Client: Here are the target, an integrase from the Rhizobium/Agrobacterium group, and my nanobody.

Target: MSRLAKLEKAWVKASAEERLLFLKRVATQDVDLWSAIDPDRQQLIADGRYLLPSTVTRIERIMAKRSIRPDEVTAEIGFPGEGKTLIRALAKGASLRLAMVKALDAWLKRQALRGS

Starting nanobody: QVQLQESGGGLVAAGGSLRLSCAASGNIGAFGSLGWYRQAPGKERELVASINYEDSTYYADSVKGRFTISRDNAKNTVYLAMASLKPEDTAVYYCAAGLSWGRSRGPLRPEDVDYWGQGTQVTVSS

How does it sit?

Consultant: On a mostly helical patch. In the binder's CDR3, W101 lies against target E60, M63, P70, I87, L90 and A91, with a backbone hydrogen bond to E60, while L99 meets target R61 and A64. In CDR2, Y53 covers target I87 and A91. In CDR1, N27 and A30 rest on target S67, with A30 also reaching M63. All structures and binding effects here are computed rather than measured. Numbering is sequential along each chain.

Client: What about Y53→I/L99→W/S100→T? That alters the packing on target I87, A91, R61 and A64, and a serine grazing E60.

Consultant: It is predicted to be severely damaging. No reliable pose emerges, so the responsible change is unclear.

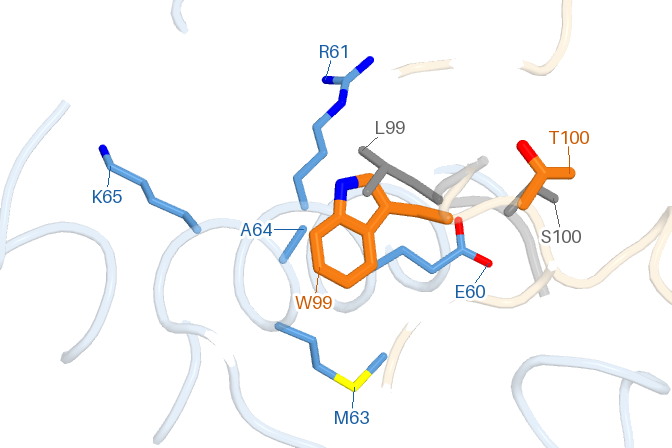
L99→W/S100→T overlaid on the earlier pose near target E60, R61 and A64, with old side chains gray, new ones orange and target residues blue. Each close-up shows one of several predicted models, with close polar atoms joined by dashes; only those that persist from model to model count as bonds in the text.

Client: And G29→L/Y53→V/G102→W? Besides the tyrosine, it replaces glycines brushing target R69 and P70, and E60, L90 and A91, respectively.

Consultant: The calculation strongly disfavors it and cannot place the binder confidently. Large side chains may not fit where glycine sat.

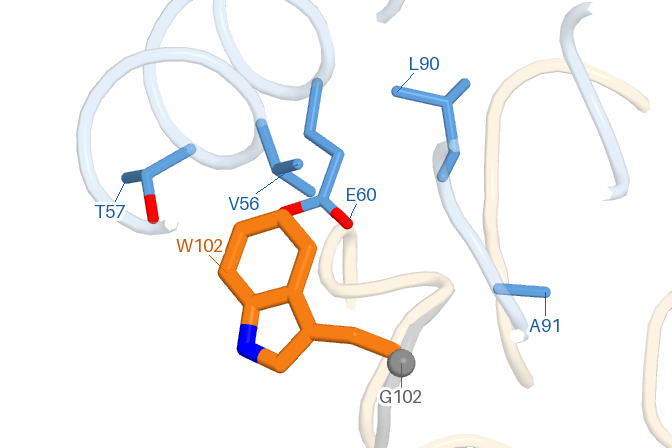
G102→W overlaid on the earlier pose near target E60, L90 and A91.

Client: What of N27→D/S100→K/R105→D? N27 rests on target S67, S100 grazes E60, and R105 skims A91 and K92.

Consultant: The modelled interaction gets stronger, making this the best design so far. D27 forms a backbone hydrogen bond to target S67 and a salt bridge with R69, which plausibly outweighs repulsion from nearby E72. K100 still only grazes the target and D105 has no steady partner, though no change is tested alone.

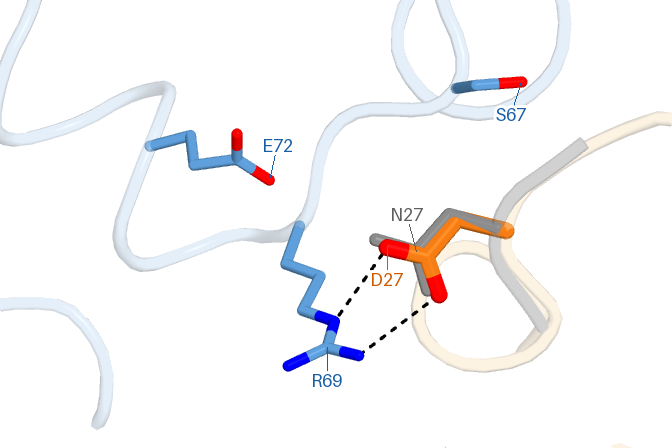
N27→D beside target S67, R69 and E72.

Client: Building on that, G102→A/S104→A? G102 lightly touches target E60, L90 and A91; S104 has no steady contact.

Consultant: The modelled interaction gets much weaker. A102 keeps those light touches, while binder L99 loses target R61. The contacts hardly explain so large a drop.

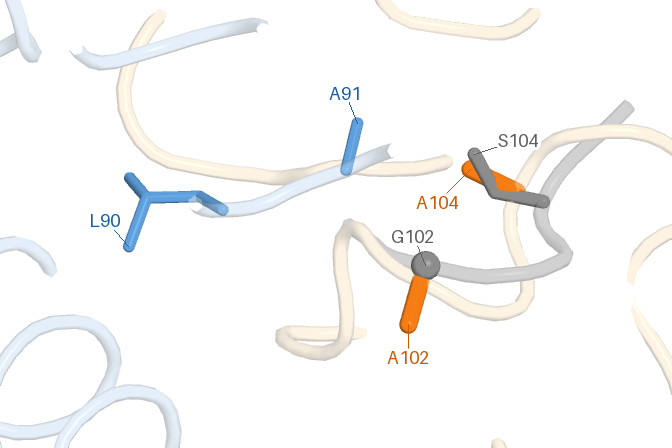
G102→A/S104→A near target L90 and A91.

Client: How about G26→F/E54→K/R103→H? The originals just reach target S67, K92 and A91, respectively.

Consultant: It is heavily disfavored by the calculation, with no dependable pose. Lysine could repel target K92, or the loop may need glycine's flexibility at 26.

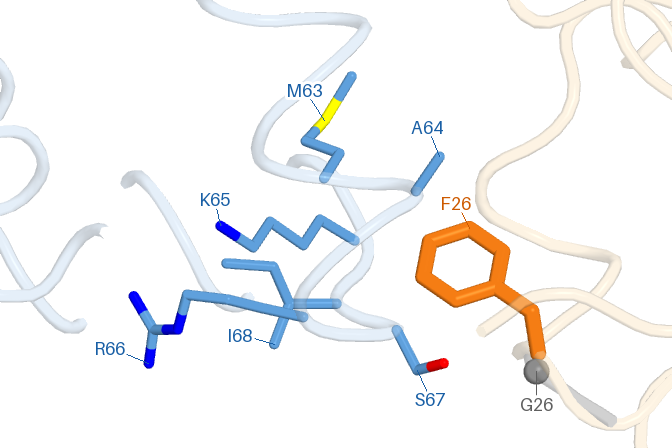
G26→F overlaid on the earlier pose near target R66 and S67.

Client: And L99→F/R103→E? The leucine lies against target R61 and A64, and the arginine brushes A91.

Consultant: This variant is predicted to be damaging. F99 adds packing against target E60, E103 still brushes A91, and binder A30 loses target M63. Broader contact at 99 evidently guarantees no gain.

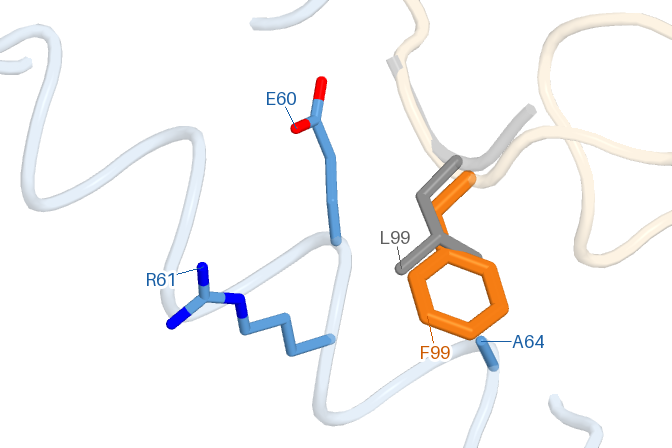
L99→F against target E60, R61 and A64.

Client: What about Y53→R/L99→R/G102→K, at the positions facing target I87, A64 and E60?

Consultant: Predicted binding falls sharply, and no pose is trustworthy. Burying long, charged side chains against partly nonpolar surface may be costly.

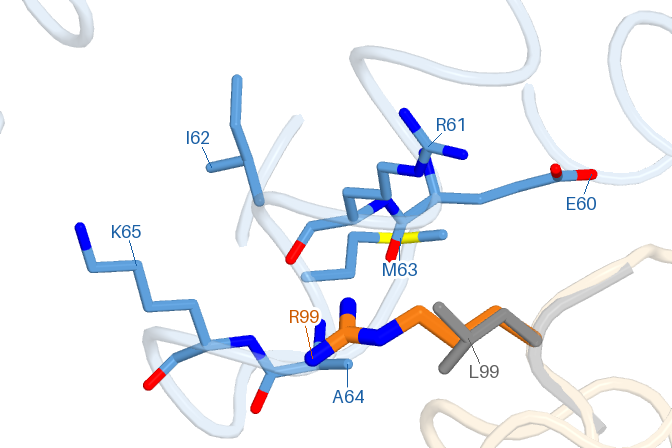
L99→R overlaid on the earlier pose near target R61 and A64.

Client: Suppose L99→M/G102→S, replacing the leucine on target R61 and A64 and the glycine beside E60?

Consultant: The calculation disfavors it. S102 hydrogen-bonds to target E60, and binder E54 gains a salt bridge with K92. However, M99 keeps only target A64, D27 loses its hydrogen bond to S67, and binder A30 and W101 lose M63 and A91, respectively. The new bonds may come at the expense of the surrounding fit.

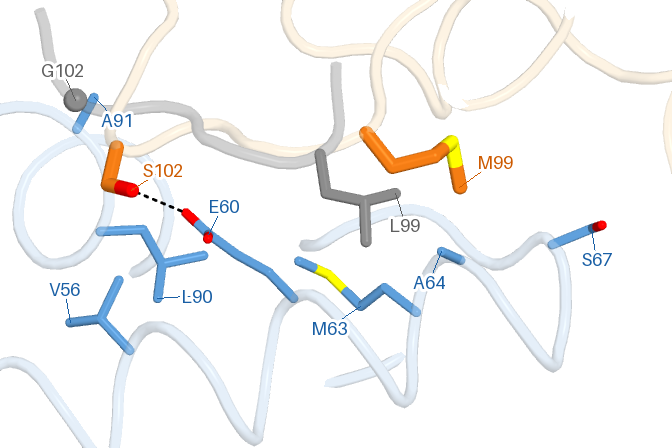
L99→M/G102→S near target E60, A64 and A91.

Client: And E54→D/L99→Y/G102→Q? E54 skims target K92, L99 meets R61 and A64, and G102 grazes E60.

Consultant: A large loss is predicted, without a credible pose. Glutamine may be too big for 102, though the other changes could contribute.

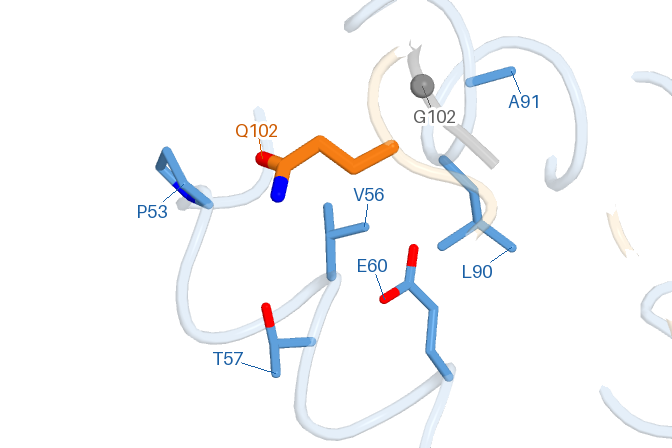
G102→Q among target V56, E60, L90 and A91.

Client: How does L99→T/D105→N fare? The leucine contacts target R61 and A64; the aspartate has no steady partner.

Consultant: It is predicted to be advantageous, and both changes carry forward. T99 touches only target A64, N105 has no steady contact, and binder A30 loses target M63. These contacts do not account for the gain.

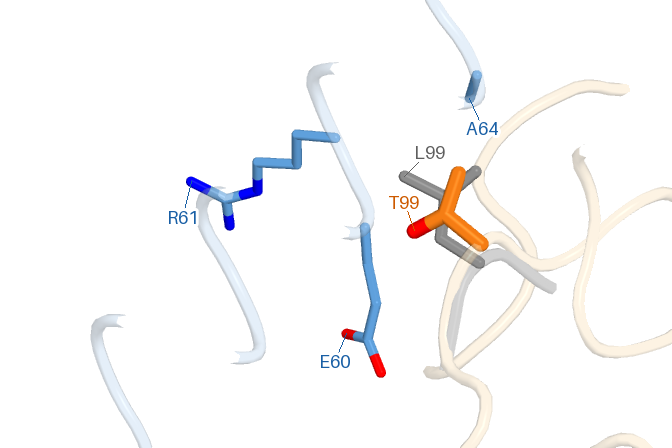
L99→T beside target E60, R61 and A64.

Client: From there, G26→E/G29→S/Y115→R? G26 brushes target S67, G29 brushes R69 and P70, and Y115 brushes A64.

Consultant: The modelled interaction gets far weaker, leaving the placement uncertain. CDR1 may need backbone shapes that glycine adopts most easily.

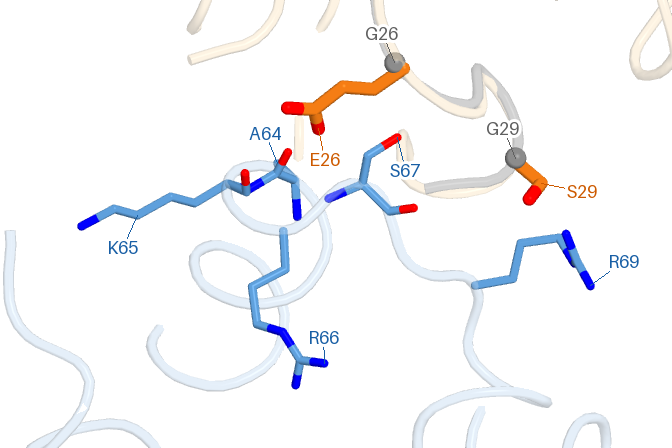
G26→E/G29→S overlaid on the earlier pose near target S67 and R69.

Client: What about K100→S/G102→A/V113→A? K100 and G102 graze target E60, the glycine also L90 and A91; V113 has no steady contact.

Consultant: The calculation favors it, and it becomes the best design so far. A102 makes a backbone hydrogen bond to target E60, and binder N105 now bonds to the backbone of target A91. S100 and A113 contribute little direct contact. G102→A was also in a disfavored variant, so its effect may depend on its neighbours, or S104→A may have caused that loss.

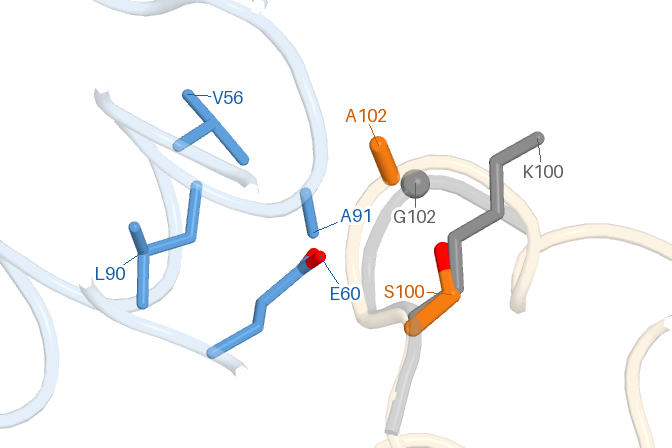
K100→S/G102→A near target E60, L90 and A91.

Client: On that design, G26→K/G29→P/S100→A? The originals lightly touch target S67, R69 and P70, and E60.

Consultant: It is predicted to be very damaging, and no clear pose results. Losing both glycines, one to rigid proline, could distort CDR1.

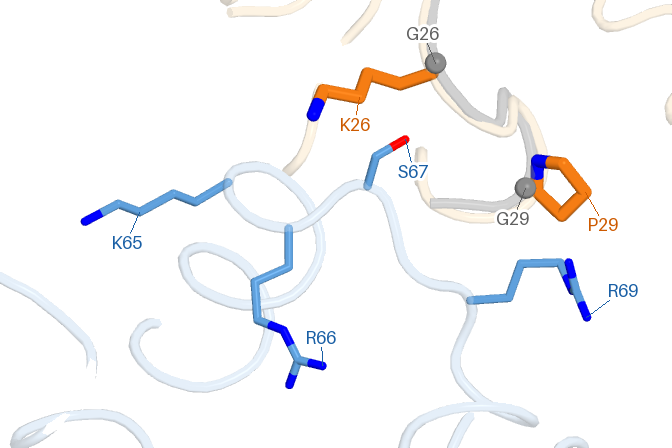
G26→K/G29→P overlaid on the earlier pose near target S67 and R69.

Client: And Y53→W/E54→F/A102→Y? Y53 covers target I87 and A91, E54 now has a salt bridge with K92, and A102 bonds to E60.

Consultant: The calculation strongly disfavors it, finding no convincing arrangement. Phenylalanine cannot keep the salt bridge, and the larger rings probably crowd the site.

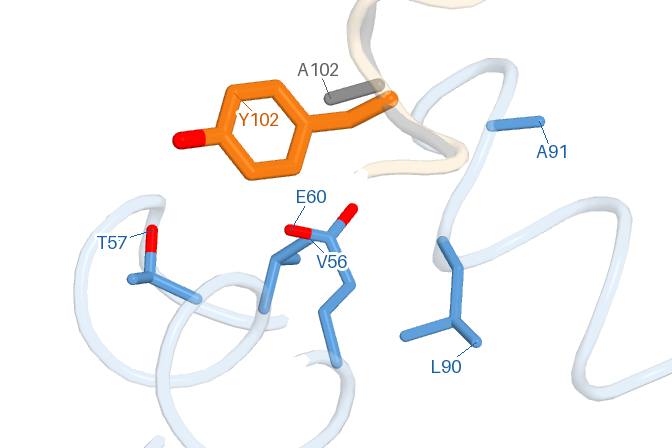
A102→Y overlaid on the earlier pose near target E60, L90 and A91.

Client: What of G29→E/Y53→E/S100→N? G29 skims target R69 and P70, Y53 lies on I87 and A91, and S100 skims E60.

Consultant: Modelled binding weakens greatly, with no settled pose. Glutamate is likely a poor substitute for a ring on nonpolar surface.

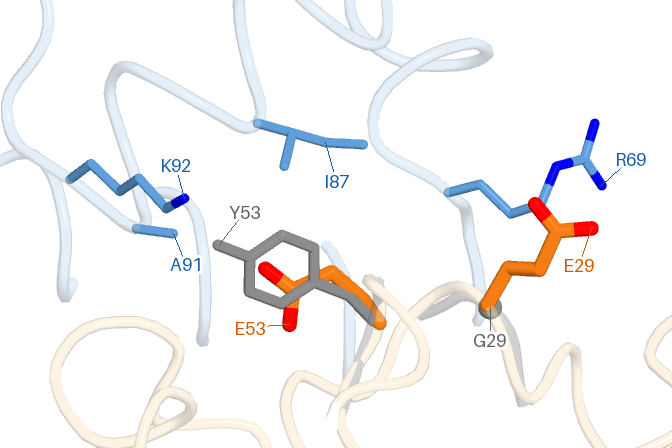
G29→E/Y53→E overlaid on the earlier pose near target R69, I87 and A91.

Client: How about G26→F/Y53→R/A102→V, where the originals meet target S67, I87 and A91, and E60?

Consultant: Severe damage is predicted, and the binder cannot be placed reliably. Even valine may be too large at 102, but both other changes also appeared in strongly disfavored variants.

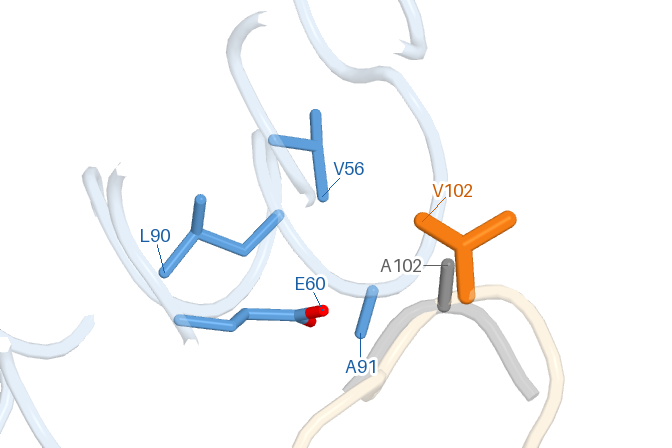
A102→V among target V56, E60, L90 and A91.

Client: And G26→E/G29→T/Y53→I? The glycines brush target S67, R69 and P70; the tyrosine covers I87 and A91.

Consultant: This variant is strongly disfavored by the calculation and lacks a dependable pose. Isoleucine stays nonpolar but may not match the ring's shape, or the lost glycines may be responsible.

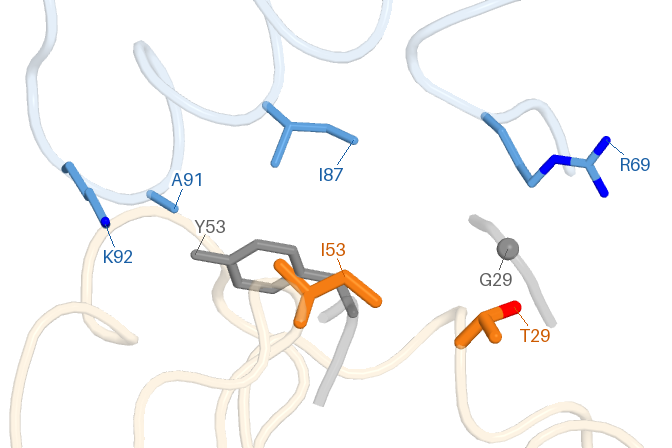
G29→T/Y53→I near target R69, I87 and A91.

Client: What about D27→Q/A30→E/N105→D? D27 engages target S67 and R69, A30 rests on S67 and I68, and N105 bonds to A91.

Consultant: The modelled interaction gets much weaker, with no reliable pose. Glutamine gives up the charge pairing with target R69, glutamate may crowd alanine's spot, and aspartate cannot donate asparagine's hydrogen bond. Any of these could matter.

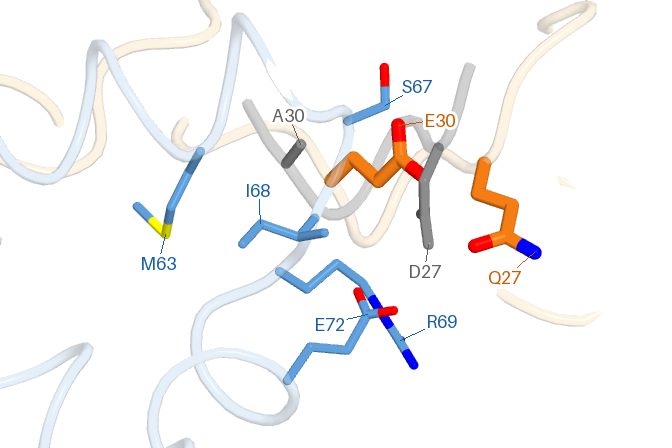
D27→Q/A30→E near target S67, I68 and R69.

Client: Which design comes out best overall?

Consultant: The one carrying N27→D/L99→T/G102→A/R105→N/V113→A, with position 100 back to serine. Its interface is confidently modelled, and the calculation favors it far above the start.

Final nanobody: QVQLQESGGGLVAAGGSLRLSCAASGDIGAFGSLGWYRQAPGKERELVASINYEDSTYYADSVKGRFTISRDNAKNTVYLAMASLKPEDTAVYYCAAGTSWARSNGPLRPEDADYWGQGTQVTVSS

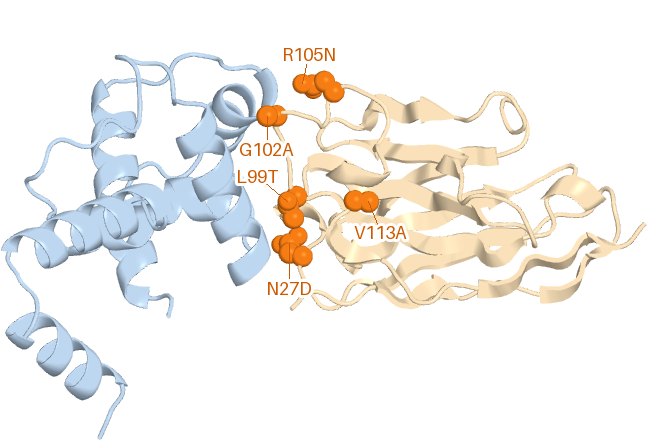
The whole final complex, with the target pale blue, the binder pale orange and side chains that differ from the start as orange spheres.

Client: So what does this target want from a binder?

Consultant: The predictions favor an aromatic core with polar partners around it. Binder W101, never varied, spans the largely nonpolar patch around target M63, P70, I87, L90 and A91, with Y53 alongside. Acidic D27 and E54 pair with target R69 and K92. Small A30 and T99 fit against the target, A102 makes a backbone hydrogen bond to target E60, and neutral N105 bonds to the backbone of target A91.

The predictions disfavor variants that replace binder Y53, G26 or G29, put anything larger than alanine at 102, or put long or aromatic side chains at 99. Because changes always came in groups, these preferences are inferences about each position.